Candidate nanobodies against a bacterial ribonuclease P protein component

A tyrosine on a strand marks the centre of the site studied here. It belongs to the ribonuclease P protein component of a Bacteroidales bacterium, a protein that assists the enzyme's RNA in maturing transfer RNA. In the starting nanobody, four binder side chains rested against this tyrosine. Around it lay a phenylalanine on the same strand, an arginine in a loop, and a greasy patch formed by helix residues. Every structure and every change in binding described below was computed, not measured.

Target sequence: MDLSYPKSVRLHLRKDLEDLFTGENVFYNSLFKVYYRKTEDIGYSRFAVTVPKKNFKRAVHRNLLKRRVKESIRLNRSFLPEGRNFDFLLVYRVNEINNYAQIEAMVRNVFKCSKLLEK

Starting nanobody sequence: QVQLQESGGGLVQAGGSLRLSCAASGRISSDYIMGWFRKAPGKEREFVAAILGAGGSTYYADSVKGRFAFSRDNAKNTVYLQMNSLKPEDTAVYYCVASLVFYPGKNFESVVDYWGQGTQVTVSS

Predicted complex (target, then binder):
């Protein structure tokens, strides 16, 4: 599997996002609320990133945070186990702009925790 | 190295109140979710409460909802569990915990990074 961040690993279809938001599979860390579901046999995990307007009124801040999270995902996908894949929606749940290192640590935590989702 | 030190346990009559404290030593940053578990004689250890870092959202086991209130003082690196309307079934050793992740409705115990030594709470009838 290509570990780059190609368009096909982006979770962006409206129906798929709505399914995630209505599901009961959620966990938290200090920066993210993470919705997840097991995917059918597509061979890789997909990701979506949301920075809520209620926490950040200015688009420049939301886009900065989204960019940091997406880059962290791209560089750290090696922590995801092969063979069992998920759709993830990462919601940036705090109202502070965290630096890249802080965001990367918590994205890495999300991936390490996904092993527990496999049972 | 991180250590969690509970205090405030003791003996109280049913209907009474206690406030547990948990002071963290070392580098427990605002990245950690803090929580409480309890172990009663003859029962498995069970989740009591969790408090998320930024935002301060709290989660409670159904058995304590409305009676316990969990709070966090980041400046003092301390969390507090106010326990009101105590019942004999609340008798247990209470453990402070810290974790980088919280799974509501899942096996949260398996992802706990640090455990305190525990403090005894005894509620007499």
């Amino acid at each position: 599997m290509d570990l780059s961040y190609p368009k096909s690993v982006r979770l962006h279809l409206r129906k798929d996002l709505e399914d995630l938001f209505t599901g009961e599979n959620v966990f938290y860390n200090s920066l993210f609320k993470v919705y997840y579901r097991k995917t059918e046999d597509i061979g890789y995990s997909r990701f979506a990133v949301t920075v809520p307007k209620k926490n950040f009124k200015r688009a420049v801040h939301r886009n900065l945070l989204k960019r940091r999270v997406k880059e962290s995902i791209r560089l750290n996908r090696s922590f995801l186990p092969e063979g069992r894949n998920f759709d993830f929606l990462l919601v940036y749940r705090v109202n502070e702009i965290n630096n890249y290192a802080q965001i990367e640590a918590m994205v890495r935590n999300v991936f390490k925790c996904s092993k527990l989702l496999e049972k | 190295q991180v250590q969690l030190q509970e205090s405030g346990g003791g003996l109280v009559q049913a209907g009474g109140s206690l406030r547990l404290s948990c002071a963290a030593s070392g580098r427990i940053s605002s990245d950690y979710i803090m929580g409480w578990f309890r172990k009663a004689p003859g029962k498995e250890r069970e989740f009591v409460a969790a408090i998320l870092g930024a935002g301060g959202s709290t989660y409670y086991a159904d058995s304590v909802k409305g009676r316990f209130a969990f709070s966090r003082d980041n400046a003092k690196n301390t969390v507090y569990l106010q326990m009101n309307s105590l019942k004999p079934e609340d008798t247990a050793v209470y453990y402070c915990v810290a974790s980088l992740v919280f799974y509501p409705g899942k096996n949260f115990e398996s992802v706990v990074d640090y455990w305190g030594q525990g403090t005894q709470v005894t509620v007499s009838s």

Residues were numbered sequentially along each chain, not by an antibody scheme. The central tyrosine is target Y28, its neighbours are F27 and R93, and the greasy patch includes C113, L116 and L117. In the starting nanobody, L52 and Y59 of CDR2 and F102 and P104 of CDR3 lay against Y28. V101 sat against F27 and C113, Y103 reached F27 and L117, and D31 of CDR1 hydrogen-bonded to S30. This nanobody was the first template.

The first candidate carried the edit D31N in CDR1. The aspartate had hydrogen-bonded to target S30 and rested against it. Predicted binding was essentially unchanged, and the template stayed as it was. N31 kept both contacts, which suggests that a polar side chain of this size was enough here, with or without a negative charge.

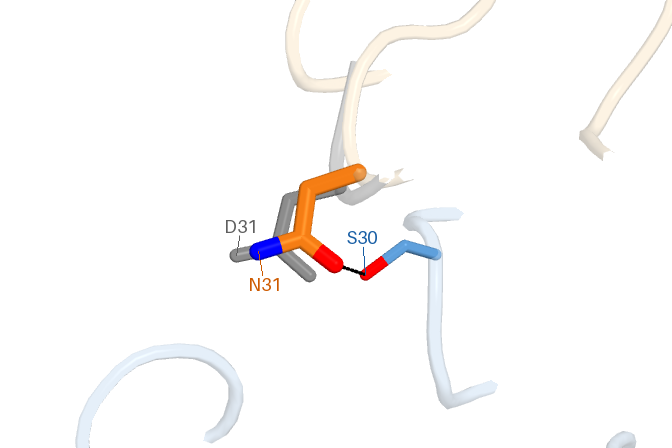
Close-up of D31N, with the old side chain in gray, the new one in orange and target residue S30 in blue. Dashes in these pictures mark polar contacts in a single prediction; the text goes by what most predictions agree on, which may be fewer bonds.

The next candidate carried N107R, late in CDR3, where the asparagine had no steady contact with the target. The edit was predicted to boost binding, and R107 entered the template. The arginine only grazed target Y36. Elsewhere, binder S57 gained a hydrogen bond to R93 while Y59 lost its hydrogen bond to Y28. The longer side chain probably helped by extending toward the target, but these modest contacts do not fully explain the gain.

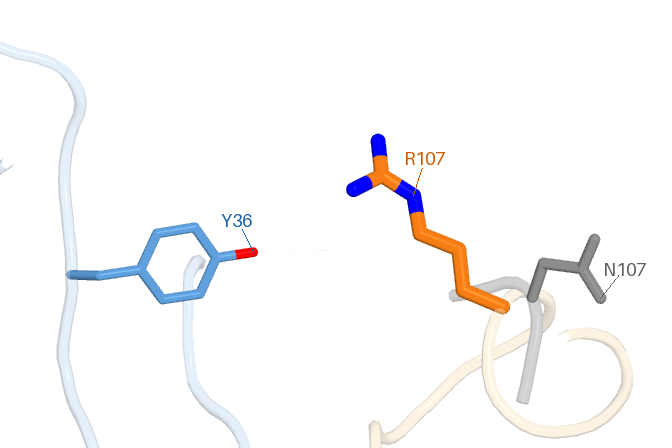
Close-up of N107R with target residue Y36.

Four edits were then combined: D31V, I33T, G55P and S57T. In the template, D31 hydrogen-bonded to S30 and lay against M106, I33 covered N29, G55 sat at the edge of V94, and S57 hydrogen-bonded to R93. This candidate came out behind in the prediction and was set aside. V31 kept only a light touch on S30, T33 had no steady contact, P55 grazed R93 and V94, and T57 lost the hydrogen bond. Y59 regained its bond to Y28, and the backbone of G53 bonded to R93, but V101 no longer rested on F27. Lost polar contacts are a likely cause, though the edits cannot be separated.

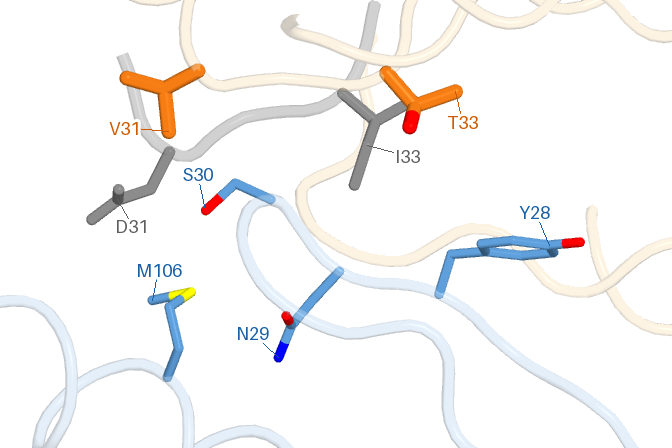
Close-up of D31V and I33T with target residues Y28, N29, S30 and M106.

S57D was tried alone in CDR2, replacing the serine that hydrogen-bonded to R93. The calculation put this candidate level with the template, which kept its serine. D57 formed a salt bridge with R93, as expected for opposite charges. The serine's hydrogen bond may already have served this spot about as well.

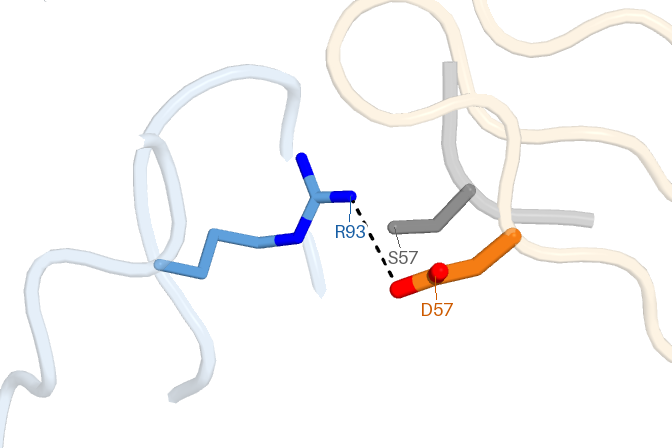
Close-up of S57D with target residue R93.

V101K came next, at the CDR3 valine set against F27 and C113. The edit was strongly disfavored by the calculation and was dropped. K101 still lay against F27, but it turned to N109 and hydrogen-bonded to that residue's backbone, while S57 lost its bond to R93. A long, charged side chain probably suited this largely nonpolar spot poorly.

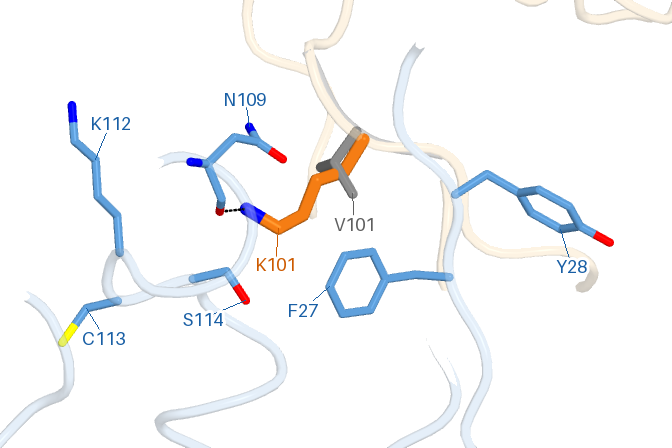
Close-up of V101K with target residues F27, Y28, N109, K112, C113 and S114.

Y103F removed a single hydroxyl group from CDR3. In the template, Y103 rested against V26, F27 and Y36 and hydrogen-bonded to Y36. Predicted binding was stronger, and F103 was carried forward. The phenylalanine lay against F27 and L117. In such greasy surroundings, a fully nonpolar ring was probably worth more than the hydrogen bond it gave up.

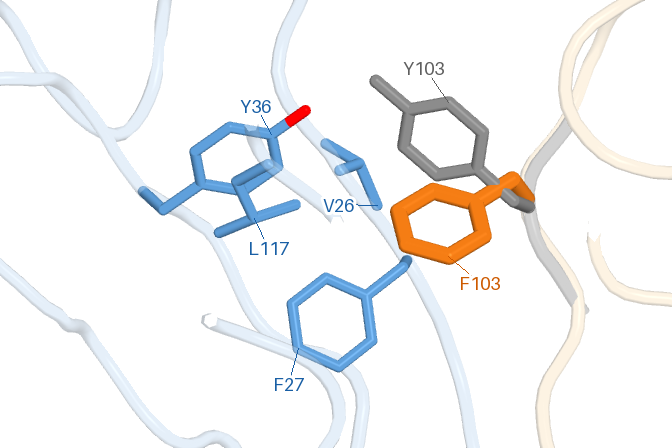
Close-up of Y103F with target residues V26, F27, Y36 and L117.

V101P returned to the valine seated against F27 and C113. This candidate fell far behind in the prediction, and V101 stayed. The model gave no trustworthy placement for the new complex, so no contacts can be compared. Proline is nonpolar and close to valine in size, so its stiff ring may have disturbed the loop, but that remains a guess.

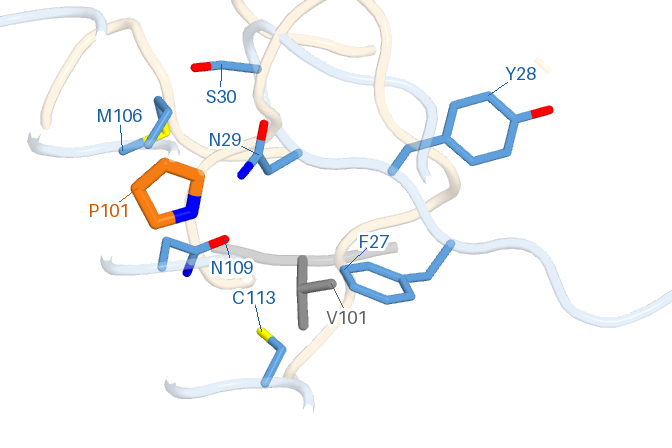
Close-up of V101P, laid onto the earlier design's pose, with target residues F27, Y28, N29, S30, M106, N109 and C113.

Another candidate joined A54L in CDR2 to L100T, F103L and P104Y in CDR3. The backbone of A54 had hydrogen-bonded to R93, L100 had lightly touched Y28, N29 and N109, F103 had covered F27 and L117, and P104 had rested on Y28. Predicted binding was weaker, and none of the four was kept. L54 preserved the backbone bond and added contact with V94, T100 hydrogen-bonded to N109, and D31 settled against S30. L103, however, reached only F27, and Y104 had no steady contact. The loss of nonpolar contact in CDR3 may have outweighed the gains, with no single edit to blame.

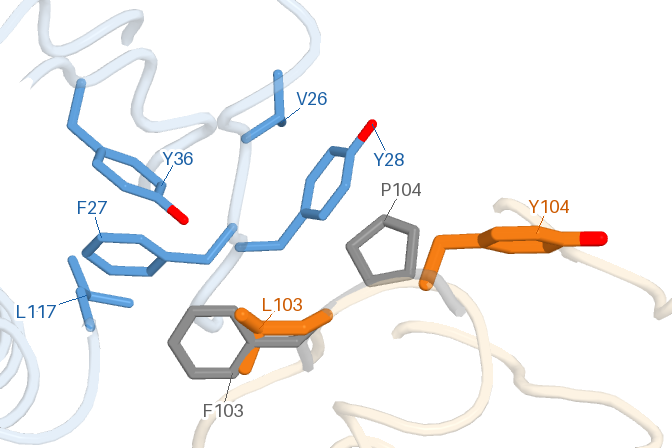
Close-up of F103L and P104Y with target residues V26, F27, Y28, Y36 and L117.

L52E replaced the CDR2 leucine that lay across Y28 and R93. The edit was predicted to diminish binding severely, and the leucine remained. E52 did form a salt bridge with R93, and D31 and P104 picked up contacts with S30 and V26. Yet I33 came away from N29, and Y59 no longer rested on Y28. The new charge pair apparently did not repay the lost nonpolar contact.

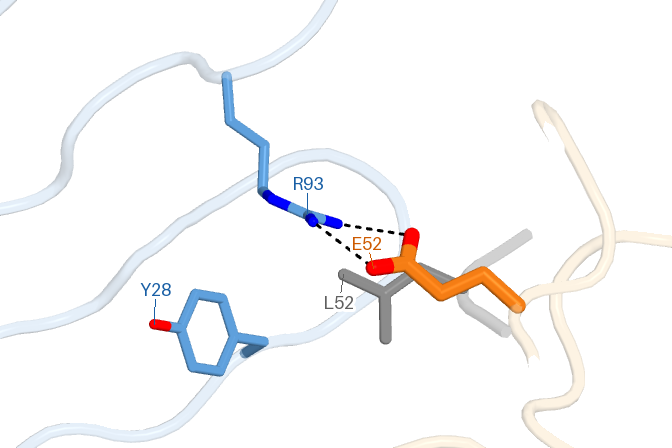
Close-up of L52E with target residues Y28 and R93.

D31A, S57F, F102H and P104A were tested together. D31 had bonded to S30 and lain against M106, and S57 had bonded to R93. F102 had paired backbone to backbone with Y28 while its ring covered the same tyrosine, which P104 also touched. The calculation ranked this candidate far below the template, so all four were discarded. No reliable pose emerged, and the contacts therefore cannot show which edit did the harm.

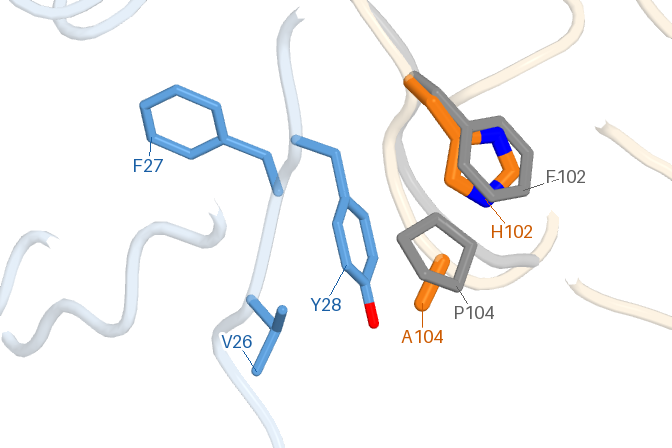
Close-up of F102H and P104A with target residues V26, F27 and Y28.

A further group held D31G, S57L, F102G and F103L, touching the same polar contacts with S30 and R93 and the two CDR3 phenylalanines over Y28, F27 and L117. A large drop in binding was predicted, and the template did not change. The whole binder shifted on the target. G102 kept its backbone pairing with Y28 but had no side chain to cover it, L103 lay on F27 and K115, and L57 rested on R93 and V94. L52 and Y59 both left Y28. Losing two aromatic rings at once is a plausible cause, but the group does not isolate it.

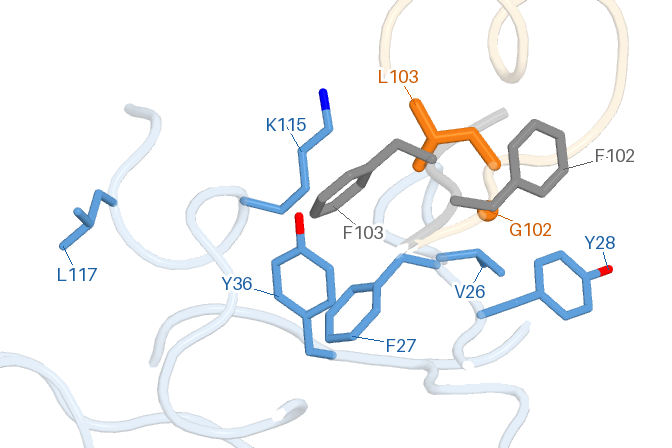
Close-up of F103L and F102G with target residues V26, F27, Y28, Y36, K115 and L117.

The next group was L52T, A54V, Y59R and V111I. L52 had covered Y28 and R93, the backbone of A54 had bonded to R93, Y59 had rested on Y28, and V111 had grazed L116. This candidate, too, came out far behind in the prediction and was rejected. T52 hydrogen-bonded to R93 but gave up the leucine's nonpolar contact, and V54 lost the backbone bond. R59 still reached Y28 but brought its positive charge near target K33. That repulsion may have contributed, as may the smaller, more polar residue at 52.

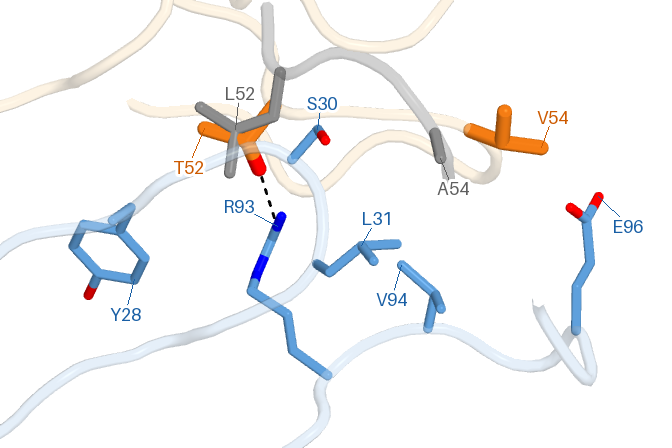
Close-up of L52T and A54V with target residues Y28, S30, L31, R93, V94 and E96.

I28T, M34Y, S57D and V111A were then combined. I28 and M34 had no steady target contact, S57 hydrogen-bonded to R93, and V111 just reached L116. The candidate was favored by the calculation, and all four edits joined the template. D57 formed its salt bridge with R93, D31 settled against S30, and A111 still only grazed L116. T28 and Y34 remained without steady contact. Because S57D alone had made no difference on an earlier template, the salt bridge is not a sufficient explanation, and the contacts leave the source of the gain open.

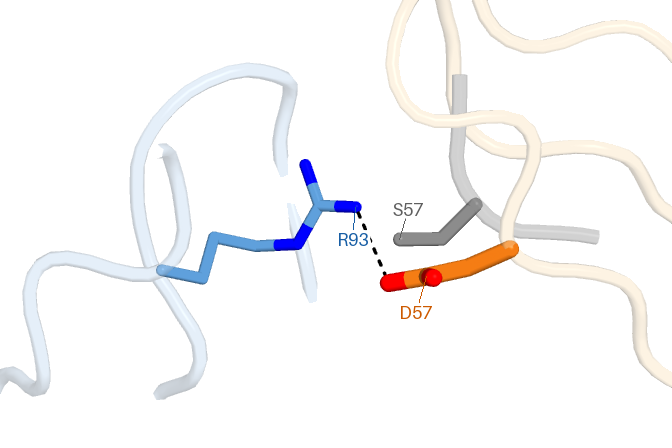
Close-up of S57D with target residue R93.

D31Y, D57I, Y59I and F103I formed another group. D31 had bonded to S30 and touched M106, D57 had paired with R93, Y59 had bonded to Y28 and rested on it, and F103 had covered F27, L116 and L117. Predicted binding was much weaker, and the template held. Y31 moved onto Q102, A105 and M106, I57 and I59 merely brushed R93 and Y28, and I103 lost L117. Nonpolar side chains had replaced a charge and two aromatic rings, a likely but shared cause.

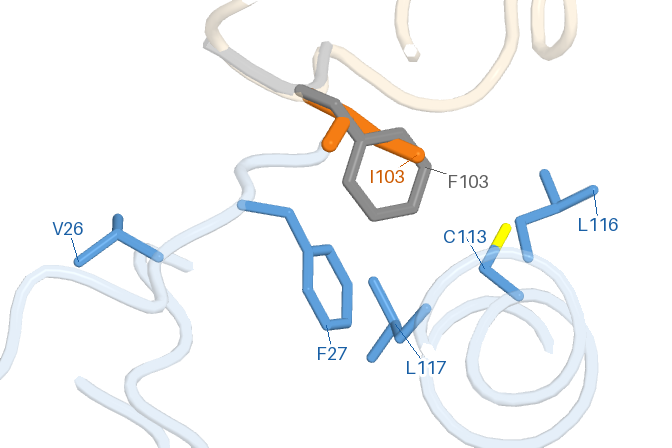
Close-up of F103I with target residues V26, F27, C113, L116 and L117.

L52D put a shorter acid where the leucine covered Y28 and R93. The edit was disfavored by the calculation, and L52 was retained. D52 made a salt bridge with R93 but no longer covered Y28. As with glutamate, the charge pair seems not to have made up for the lost nonpolar surface.

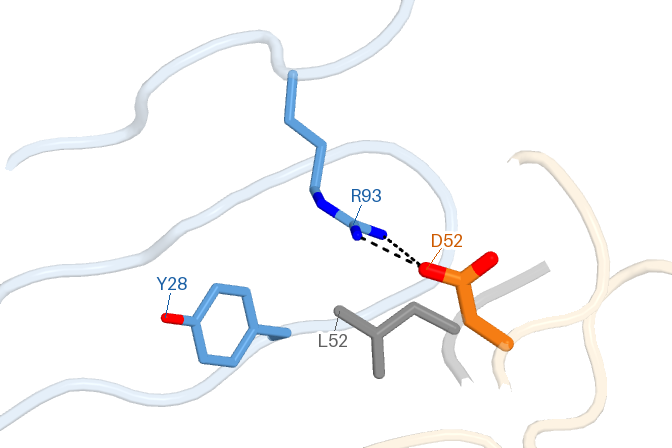
Close-up of L52D with target residues Y28 and R93.

V101F tested a larger nonpolar side chain against F27 and C113. The candidate finished far behind the template in the prediction, and the valine stayed. F101 lay on N109 and C113 but no longer on F27. The ring was probably too bulky for the space that valine filled.

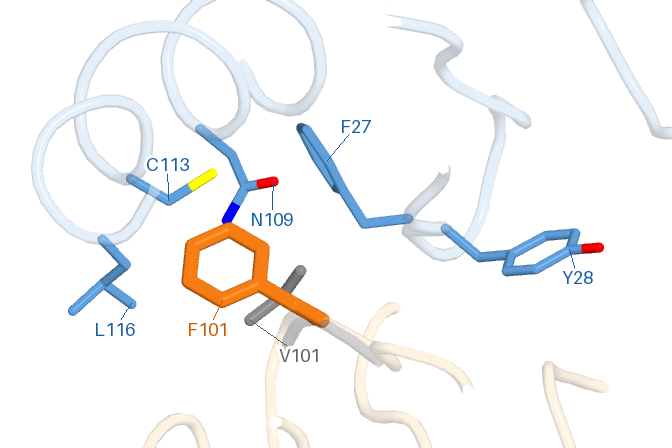
Close-up of V101F with target residues F27, Y28, N109, C113 and L116.

F102L changed the ring that covered Y28 while its backbone paired with the same residue. Predicted binding was weaker, and F102 remained. L102 kept both kinds of contact, so the contact list alone does not explain the loss. Leucine's lack of an aromatic ring to set against the tyrosine is a reasonable inference.

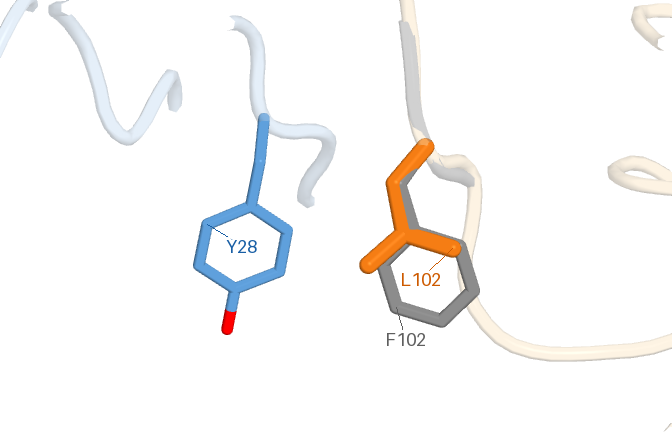
Close-up of F102L with target residue Y28.

The best design was therefore the template carrying N107R, Y103F, I28T, M34Y, S57D and V111A, with predicted binding far stronger than that of the starting nanobody. In its modelled complex, R107 hydrogen-bonded to Y36 and to the backbones of L116, L117 and K119, a much fuller role than when it was introduced.

Final nanobody sequence: QVQLQESGGGLVQAGGSLRLSCAASGRTSSDYIYGWFRKAPGKEREFVAAILGAGGDTYYADSVKGRFAFSRDNAKNTVYLQMNSLKPEDTAVYYCVASLVFFPGKRFESAVDYWGQGTQVTVSS

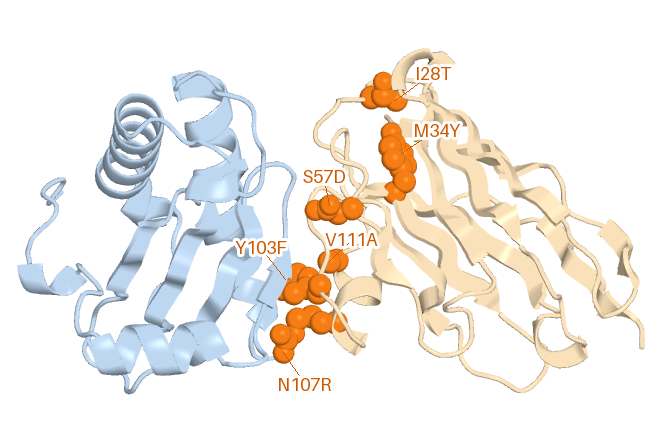
The whole final complex, with the target in pale blue, the binder in pale orange and the side chains that differ from the start as orange spheres.

Taken together, the predictions favor a binder that covers Y28 and F27 with nonpolar and aromatic side chains and places polar groups around them. Position 101 was the least tolerant: valine was favored, while lysine, proline and phenylalanine each brought a large predicted loss. Position 52 favored leucine, since both acids lost ground despite pairing with R93, and threonine appeared only in a losing group. At 102, phenylalanine was favored over leucine. At 103, it was favored over tyrosine, while leucine and isoleucine appeared only in losing groups.

The polar positions asked for different chemistry. Arginine was favored at 107. At 57, serine and aspartate both suited R93, and at 31, aspartate and asparagine were equivalent near S30. Bulkier or nonpolar replacements at these two sites occurred only in losing groups, as did changes to Y59 and P104, so the case for keeping the original residues there is weaker. The benefit of T28, Y34 and A111 likewise belongs to a group. What the predictions most clearly advise against is crowding or charging the valine site, or trading the leucine that covers Y28 for a salt bridge to R93.